User: The target is the gliding motility lipoprotein GldH, from Bacteroidales.

Target sequence: MKIRSKVLLLFFFGGLMCSCAKNNYEPSVQWFKFNCRNTQKSFNIDFSLRVSATYKDETLPVMLEILSPSGIRYRDTLKIPVRQQGGDGLTTVVRSGVWRDILWHYRKNVSFPLTGRWLFTIYYLEPGTKEGKIKEFKLKVQ

Starting antibody Fv, each chain numbered sequentially: VH: QVQLKQSGPGLVQPGGSLSITCTVSGFSLSDNVMHWVRQSPGKGLEWLGVIYILGQTAYNTPFTSRLSINKDNSKSQVFFKMNSLQSNDTAIYYCARLVYSPGEKDGYWGQGTLVTVSA VL: DIQMTQSPVILSVSPGERVSFSCRASQSLFFFLHWYQQRTNGSPRLLIKYASILASGIPSRFSGSGSGTDFTLSINSVESEDIADYYCQQDQGNTLTFGAGTKLELK

In silico complex, binder last:
């Protein structure tokens, strides 16, 4: 049986930063639910988060895991731009005091091949996330 | 309490077929993915395949032509069938609910079914 | 397939000693690695999931660490009931693979 995984296959070019330099981190996990009622409808997938102004890296590396209603898991390593606004219009960065507010347009006009509950899980890949530098992480499917 | 109970041991002739029933309790097959793994002295622990919540299957490449996994959610049963067994298929066969998320209880295995293939 | 290499093959220890088990992967798993204990005539028992998360009901003397390709399971004070085989398992790929195991035995 073929699964329509192409709709969920997330092209990620920043995976090269995933070389394994970190040995003693504790993974932090956040999850988001989306109930798909119509497989023909298109959605946008956006990330929003608040990052400390003292966070020095250009990106926040995360693992996105998508759990389908059938139980099939899809995983992708993402480098969320968190420092500079992108020239392509996909990233908005607004300084708010000691924080930067990030909106990242991850996917546009995607559909989900199964009705039912989709679970999105974010795993933080860097140690600094445990020190209160990342707040209000949200994933929206609209 | 989660339990995975497998049908008993088998003696199979070369070229014969193997059937194992895994009966689960304490959770629903309509909400959980189920795996099959075998263990032999020659190859250790070897993943065989999976049946997903909606009945789709995936099999490890060497077994694709001779393995069939099915289930009946209303009976809480998973059915494992393998054909064309040879002596190197002698192993303990397990059904398992493997690790699936950080926050849930998982990692449950059946008691295993010893399968011996001999002339 | 992702190959898993466990070392050493056998660990011989006295009760109360600290021991460590090594598992290496042929490609990055990030943290999608799990550890199992298997006692003689028993089924695999989950110890650690996602490299470092202690499974439900597992004593705190067990711990896991590592990410990427190099992972370690530790027992900080071995008890006689810990005599078993220990396996690592990855689920980063679509085909799940296991290490060949490390046997823990008493001196």
């Amino acid at each position: 049986m073929k699964i329509r995984s192409k709709v969920l296959l997330l092209f990620f070019f920043g995976g090269l930063m995933c070389s394994c330099a970190k040995n003693n981190y504790e993974p932090s996990v956040q999850w988001f639910k989306f109930n798909c009622r119509n497989t023909q409808k298109s959605f946008n997938i956006d990330f929003s988060l608040r990052v400390s102004a003292t966070y020095k890296d250009e990106t926040l590396p995360v693992m996105l895991e998508i759990l389908s209603p059938s139980g099939i898991r899809y995983r992708d390593t993402l480098k969320i731009p968190v420092r500079q606004q992108g020239g392509d219009g996909l990233t908005t960065v607004v300084r708010s005091g000691v924080w930067r507010d990030i909106l990242w347009h991850y996917r546009k006009n995607v559909s989900f091949p199964l009705t039912g509950r989709w679970l999105f899980t974010i795993y933080y890949l860097e140690p600094g996330t445990k020190e209160g530098k990342i707040k209000e992480f949200k994933l929206k499917v609209q | 309490q989660v339990q995975l109970k497998q049908s008993g041991p088998g003696l199979v002739q070369p070229g014969g077929s193997l059937s194992i029933t895994c009966t689960v309790s304490g959770f629903s097959l309509s909400d959980n993915v189920m795996h099959w793994v075998r263990q032999s002295p020659g190859k250790g622990l070897e993943w065989l395949g999976v049946i997903y919540i909606l009945g789709q299957t995936a099999y490890n490449t060497p077994f694709t032509s001779r393995l069939s996994i099915n289930k009946d959610n209303s009976k809480s049963q998973v059915f494992f069938k393998m054909n064309s067994l040879q002596s190197n298929d002698t192993a303990i066969y397990y059904c398992a609910r493997l690790v699936y998320s950080p926050g849930e209880k998982d990692g449950y295995w059946g008691q295993g079914t010893l399968v011996t293939v001999s002339a | 397939d992702i190959q898993m290499t466990q070392s050493p093959v056998i660990l011989s220890v006295s009760p109360g000693e600290r021991v460590s088990f090594s598992c290496r992967a042929s490609q990055s798993l990030f943290f999608f690695l799990h550890w199992y204990q298997q006692r003689t005539n028993g089924s695999p028992r989950l110890l650690i999931k996602y490299a470092s998360i202690l499974a439900s009901g597992i004593p705190s003397r067990f711990s896991g660490s590592g990410s990427g390709t190099d992972f370690t399971l530790s027992i900080n004070s071995v008890e006689s009931e810990d005599i078993a085989d220990y396996y690592c398992q990855q689920d980063q790929g679509n085909t799940l693979t296991f290490g060949a195991g490390t046997k823990l035995e008493l001196k």

Advisor: The structures and all effects on binding described here are computed predictions, not measurements.

User: In CDR-L1, L:Phe32 rests against the target's Met63, Arg75 and Tyr123. Is L:p.Phe32Lys predicted to favour binding or disfavour it?

Advisor: It strongly disfavours it, and the mutant cannot be placed reliably. Lysine probably fits badly because it removes an aromatic face and puts a positive charge beside target Arg75.

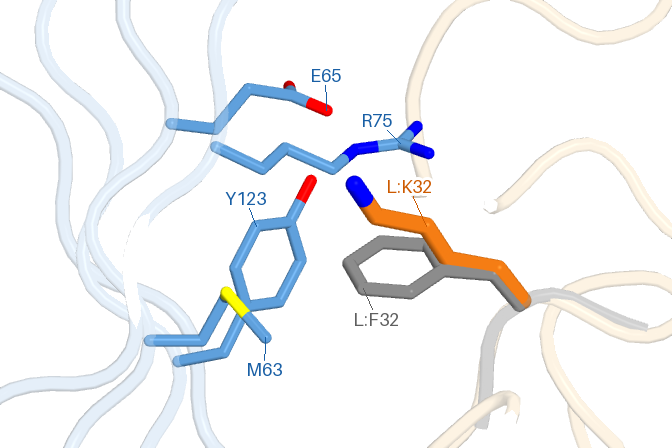
L:p.Phe32Lys laid onto the template's pose near Met63, Glu65, Arg75 and Tyr123, with the old side chain gray, the new one orange and target residues blue. Only one of the repeated predictions is pictured each time, with dashes for its possible hydrogen bonds; the text goes by what most predictions agree on, which may be fewer bonds.

User: L:Ser28, in the same loop, has no consistent contact with the target. Does L:p.Ser28Trp make a better predicted binder?

Advisor: No, a far worse one, with no dependable binding pose. The contacts don't explain this, though such a bulky ring might disturb the loop.

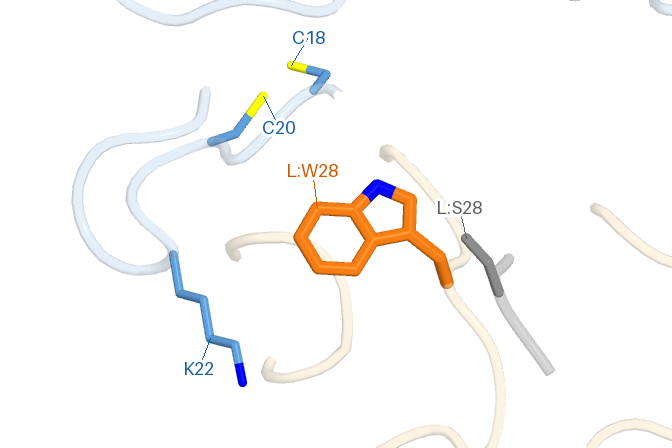
L:p.Ser28Trp with target Cys18, Cys20 and Lys22.

User: H:Ile53 in CDR-H2 touches target Ser70, and their backbones hydrogen-bond. L:Gln92 in CDR-L3 grazes target Arg75. Is H:p.Ile53Leu/L:p.Gln92Leu expected to outperform the starting design?

Advisor: Yes, and it becomes the template. H:Leu53 keeps the Ser70 contacts and adds target Gly71, while L:Leu92 brushes Met63 and Arg75. As the pose shifts, H:Glu104 meets target Lys2 and L:Ile53 meets Pro27, but H:Leu54 leaves Leu114 and L:Asp91 loses its salt bridge to Arg75. A closer nonpolar fit may help, although neither change can be credited alone.

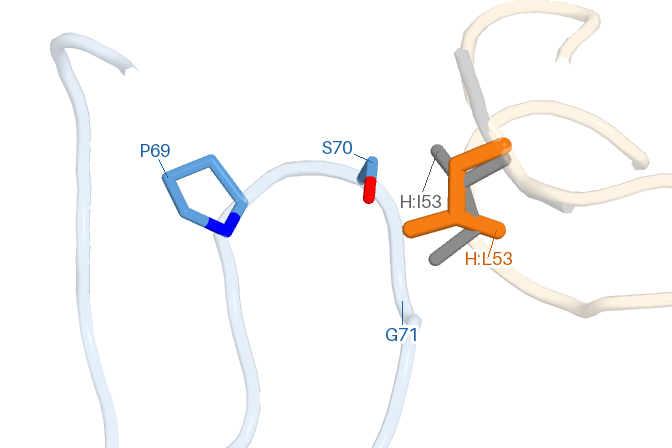
H:p.Ile53Leu near target Pro69, Ser70 and Gly71, with the old binder laid onto the new pose.

User: L:Ile53 in CDR-L2 now lies against target Glu26 and Pro27. Does L:p.Ile53Thr leave predicted binding unchanged?

Advisor: No, it goes up, and the change joins the template. Threonine stays against Glu26 and hydrogen-bonds to the backbone of target Tyr25. The pose moves, with H:Tyr100 gaining a hydrogen bond to the Arg73 backbone and leaving Leu67. A small hydroxyl side chain plausibly suits this polar loop better than a hydrocarbon.

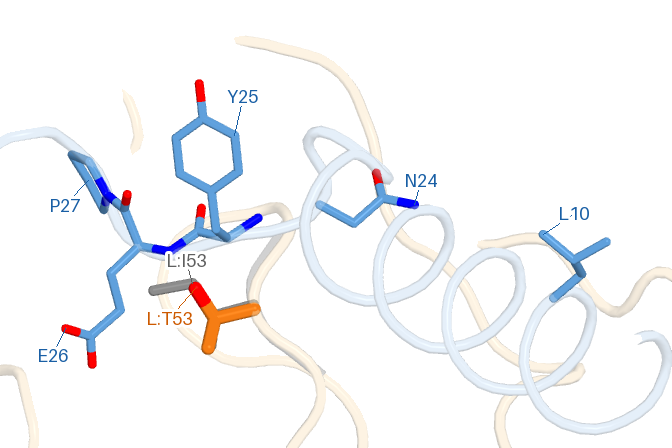
L:p.Ile53Thr with target Leu10, Asn24, Tyr25, Glu26 and Pro27.

User: H:Tyr52 in CDR-H2 covers target Gly71 and Ile72, and L:Leu92 brushes Met63 and Arg75. Which way does H:p.Tyr52Trp/L:p.Leu92Arg move predicted binding?

Advisor: It disfavours it. In an altered pose, H:Trp52 only skims target Met1, Lys2 and Ser5, and L:Arg92 lies against Tyr74. H:Val33 leaves Gly71, and H:Tyr100 loses part of its hold on Arg73. Either the larger ring or the added positive charge near the target's arginines could be responsible.

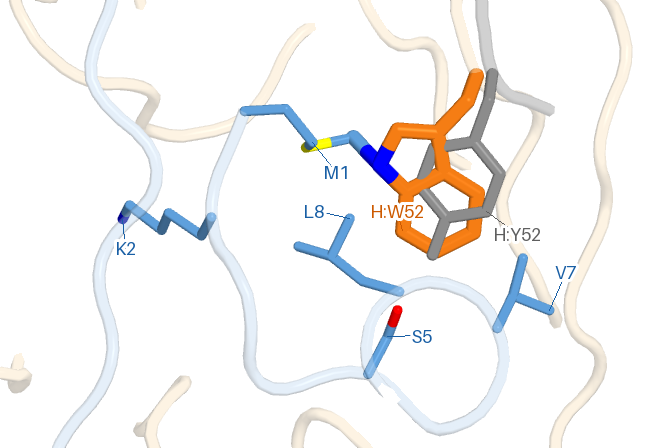
H:p.Tyr52Trp near target Met1, Lys2, Ser5, Val7 and Leu8, with the old binder laid onto the new pose.

User: H:Tyr100 in CDR-H3 lies against target Gly71 and Arg73 and hydrogen-bonds with both. L:Asp91 in CDR-L3 forms a salt bridge with Arg73 and a backbone hydrogen bond with Arg75. Does H:p.Tyr100Arg/L:p.Asp91Tyr improve the binder in the model?

Advisor: No, it is far worse, and no convincing pose emerges. Together the changes remove a negative charge and add a positive one near target Arg73, so repulsion is a likely contributor.

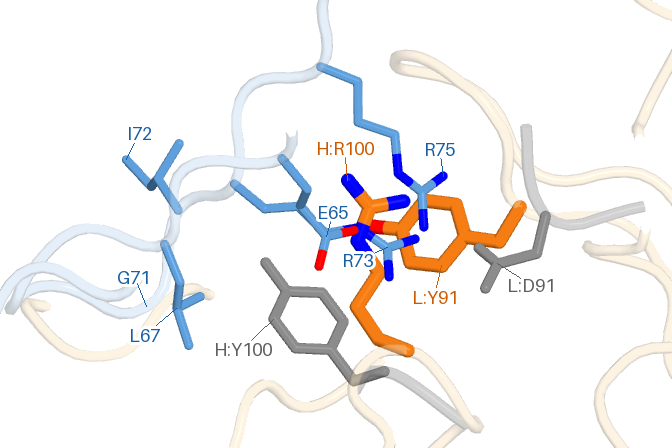
H:p.Tyr100Arg/L:p.Asp91Tyr laid onto the template's pose near target Glu65, Leu67, Gly71, Ile72, Arg73 and Arg75.

User: Take L:Asp91 alone, with its links to target Arg73 and Arg75. Is L:p.Asp91Leu predicted to outperform the template?

Advisor: No, it underperforms. The backbone bond to Arg75 survives, but the salt bridge is gone. In the shifted pose, H:Tyr100 trades its hydrogen bonds with Gly71 and Arg73 for a bond with Arg75, and H:Ser101 bonds to target Glu65 and Arg73. These apparently cannot replace the charge pair.

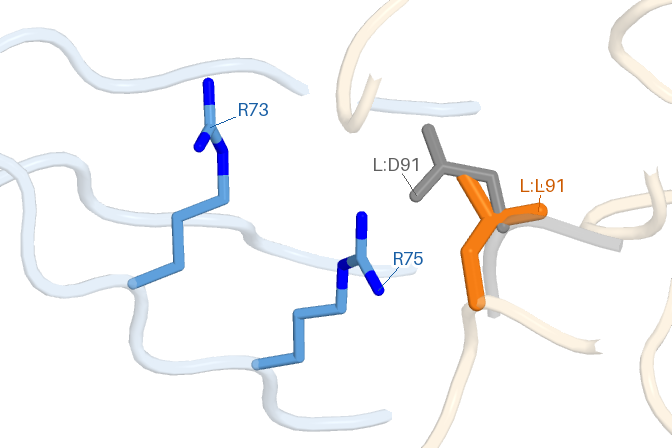
L:p.Asp91Leu with target Arg73 and Arg75.

User: Next door, L:Leu92 has only light contact with target Met63 and Arg75. Does L:p.Leu92Tyr leave computed binding unchanged?

Advisor: Yes, roughly, so leucine stays. Tyrosine grazes the same residues and Thr77, while H:Val33 loses target Gly71 and H:Tyr100 loses a bond to the Arg73 backbone. This position seems peripheral enough to accept a ring without profiting from it.

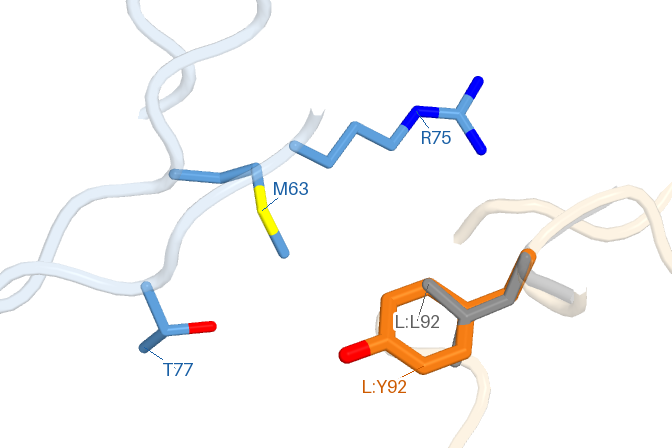
L:p.Leu92Tyr near target Met63, Arg75 and Thr77, with the old binder laid onto the new pose.

User: H:Tyr100 holds target Gly71 and Arg73, and L:Asp91 holds Arg73 and Arg75. Does the model favour H:p.Tyr100Gly/L:p.Asp91Ser?

Advisor: It disfavours it heavily. H:Gly100 scarcely reaches Arg73, and L:Ser91 keeps only the backbone bond to Arg75. H:Ser101 bonds to target Glu65 and Arg73, and H:Glu104 forms its own salt bridge with Arg73. An acid elsewhere does not seem to make up for losing both the ring and the original acid.

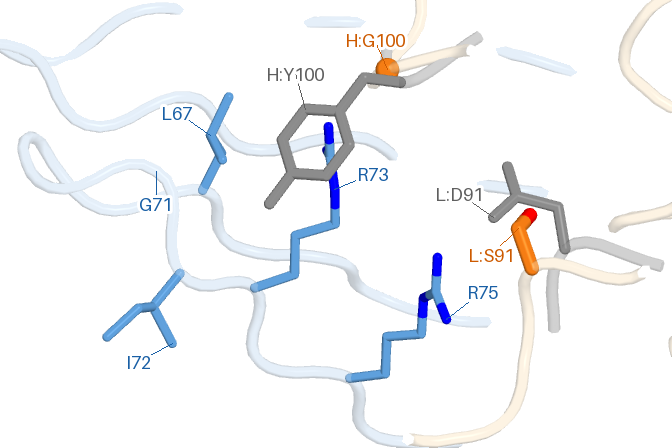
H:p.Tyr100Gly/L:p.Asp91Ser with target Leu67, Gly71, Ile72, Arg73 and Arg75.

User: H:Gln56 in CDR-H2 skims target Ser70 and Ile72, while L:Phe30 in CDR-L1 sits against Met63 and Leu125. Is H:p.Gln56Tyr/L:p.Phe30Trp expected to be a better binder?

Advisor: No, a worse one. The pose shifts, with H:Tyr56 settling on Ser70 and L:Trp30 keeping Leu125 but losing Met63. That lost hydrophobic contact may matter, but the two changes cannot be separated here.

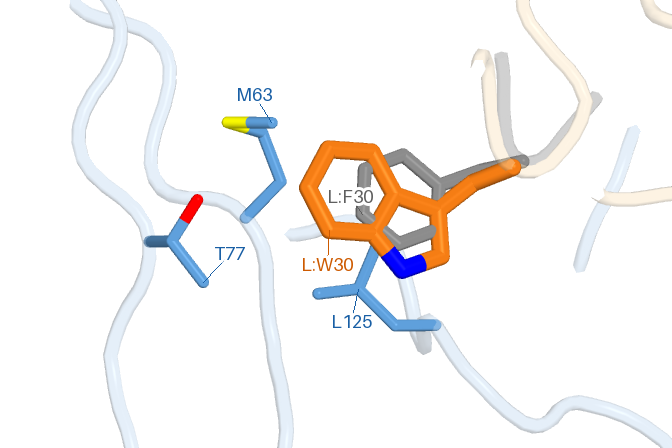
L:p.Phe30Trp with target Met63, Thr77 and Leu125.

User: L:Phe31 in CDR-L1 nestles among target Pro27, Tyr123 and Leu125. Does L:p.Phe31Trp outperform the template in the predictions?

Advisor: No, it falls far behind, although tryptophan keeps those neighbours and adds Tyr25. The pose changes: H:Tyr100 regains target Leu67 but loses a bond to the Arg73 backbone, and H:Val33 leaves Gly71. The larger ring may push the rest of the binder out of position.

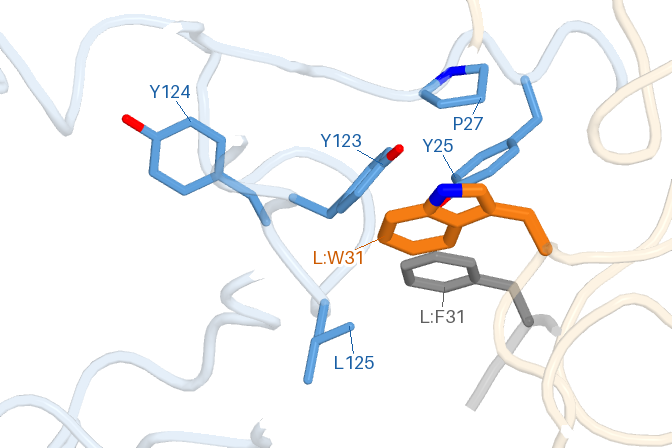
L:p.Phe31Trp with target Tyr25, Pro27, Tyr123, Tyr124 and Leu125.

User: L:Phe30 spans target Met63 and Leu125. Is binding expected to stay the same with L:p.Phe30Val?

Advisor: No, it goes down. Valine touches only Leu125, and in the shifted pose H:Tyr100 again gains Leu67 while losing a bond to the Arg73 backbone. Valine is probably too short to reach Met63, which tryptophan also missed.

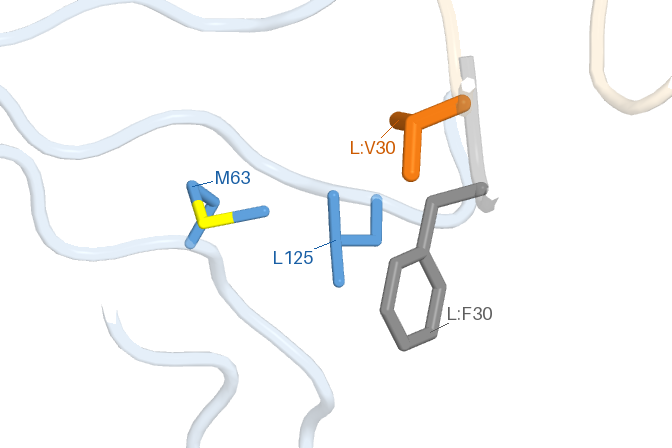
L:p.Phe30Val with target Met63 and Leu125.

User: At that same position against target Met63 and Leu125, is L:p.Phe30Tyr predicted to favour binding or disfavour it?

Advisor: It favours it, and the template takes on the change. Tyrosine keeps both contacts, suggesting that a six-membered ring has the right shape. No new contact explains the advantage of its hydroxyl.

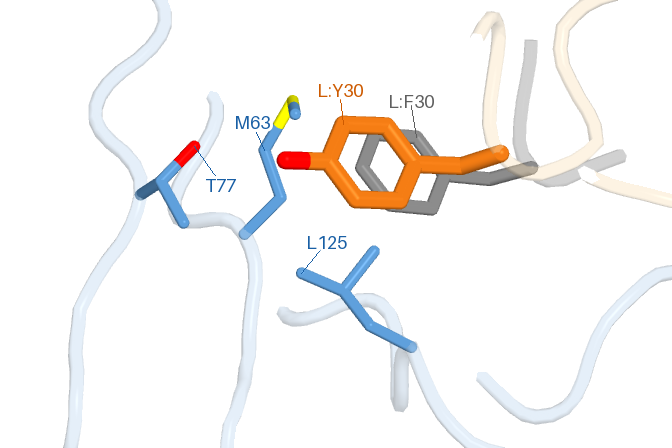
L:p.Phe30Tyr with target Met63, Thr77 and Leu125.

User: L:Phe32 still touches target Met63, Arg75 and Tyr123. Does L:p.Phe32Met give a better modelled binder?

Advisor: No, a worse one. Methionine retains Met63 and Arg75 but loses Tyr123. As the pose adjusts, L:Tyr30 reaches target Thr77 and L:Thr53 leaves Glu26. Taken with the lysine mutant, this suggests that the site prefers a flat aromatic ring to a flexible chain.

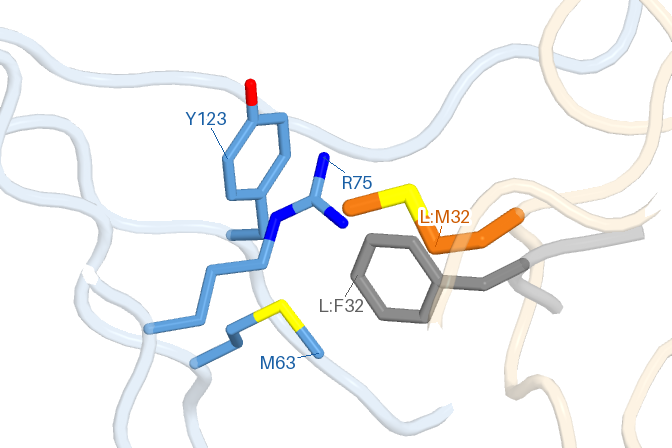
L:p.Phe32Met with target Met63, Arg75 and Tyr123.

User: H:Leu54 in CDR-H2 leans on target Ser70, and L:Asp91 pairs with Arg73 and bonds to Arg75. Is H:p.Leu54Val/L:p.Asp91Ser predicted to beat the template?

Advisor: No, it underperforms by a wide margin. H:Val54 hardly reaches Ser70, and L:Ser91 makes backbone hydrogen bonds with both arginines but no salt bridge. The missing charge probably contributes, as the L:Leu91 mutant suggests, and the shorter valine may add to the loss.

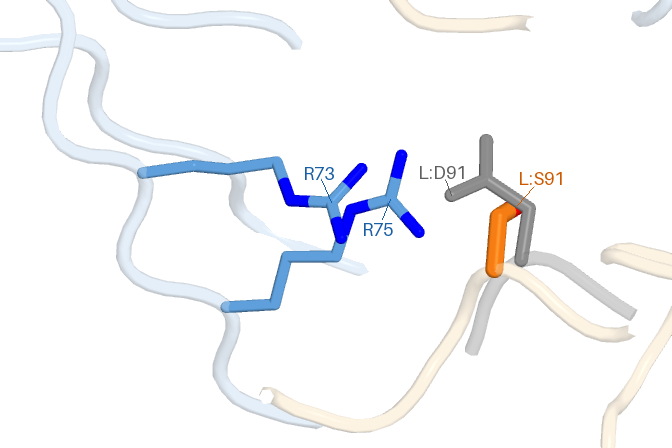
L:p.Asp91Ser with target Arg73 and Arg75.

User: H:Tyr100 hydrogen-bonds to the backbone of target Gly71, lies against Arg73 and bonds to it through its own backbone. Does H:p.Tyr100Pro leave predicted binding unchanged?

Advisor: No, it goes down. Proline makes no lasting target contact, and the pose shifts, with H:Ser101 bonding to target Glu65. Proline lacks the aromatic ring, the hydroxyl and a backbone NH, which likely explains why it cannot take over tyrosine's role.

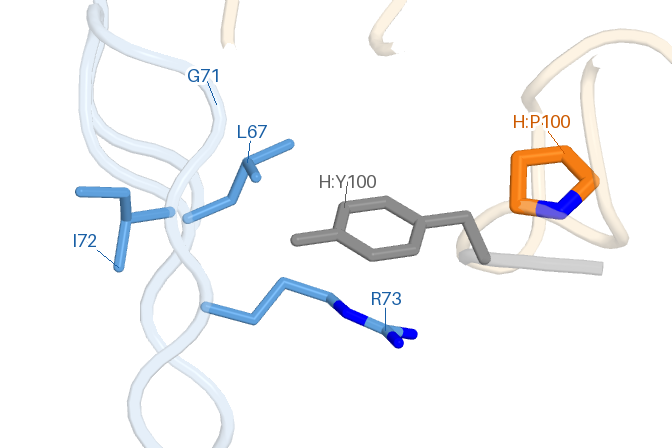
H:p.Tyr100Pro with target Leu67, Gly71, Ile72 and Arg73.

User: Which design comes out best overall?

Advisor: The template carrying H:p.Ile53Leu/L:p.Phe30Tyr/L:p.Ile53Thr/L:p.Gln92Leu. It is predicted to bind far better than the starting design, with moderate confidence in the interface.

Its sequence is: VH: QVQLKQSGPGLVQPGGSLSITCTVSGFSLSDNVMHWVRQSPGKGLEWLGVIYLLGQTAYNTPFTSRLSINKDNSKSQVFFKMNSLQSNDTAIYYCARLVYSPGEKDGYWGQGTLVTVSA VL: DIQMTQSPVILSVSPGERVSFSCRASQSLYFFLHWYQQRTNGSPRLLIKYASTLASGIPSRFSGSGSGTDFTLSINSVESEDIADYYCQQDLGNTLTFGAGTKLELK

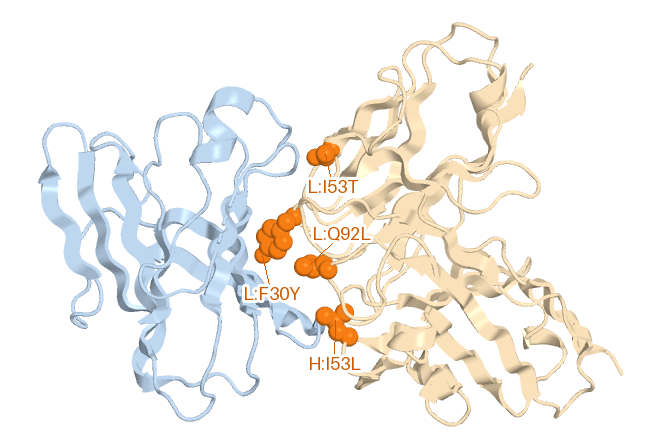
The whole final complex, with the target pale blue, the binder pale orange and the side chains that differ from the start as orange spheres.

User: What does this target want from a binder?

Advisor: The predictions favour an aromatic CDR-L1 over the target's Pro27, Met63, Tyr123 and Leu125, made of L:Tyr30, L:Phe31 and L:Phe32. They also favour holding target Arg73 with both an acid, L:Asp91, and a ring, H:Tyr100, which additionally bonds to the Gly71 backbone.

Around that core, the preferred design sets H:Tyr52, H:Leu53 and H:Leu54 against the target's Ser70 to Ile72, and the small, polar L:Thr53 beside Glu26, though its bond to Tyr25 is absent from the final model. L:Leu92 can become tyrosine with little predicted effect.

The predictions argue against removing the acid at L:91, giving up the rings at L:30, L:32 or H:100, and placing positive charge near target Arg73 and Arg75. They also discourage extra bulk: every mutant that introduces tryptophan, alone or with another change, is predicted to bind worse.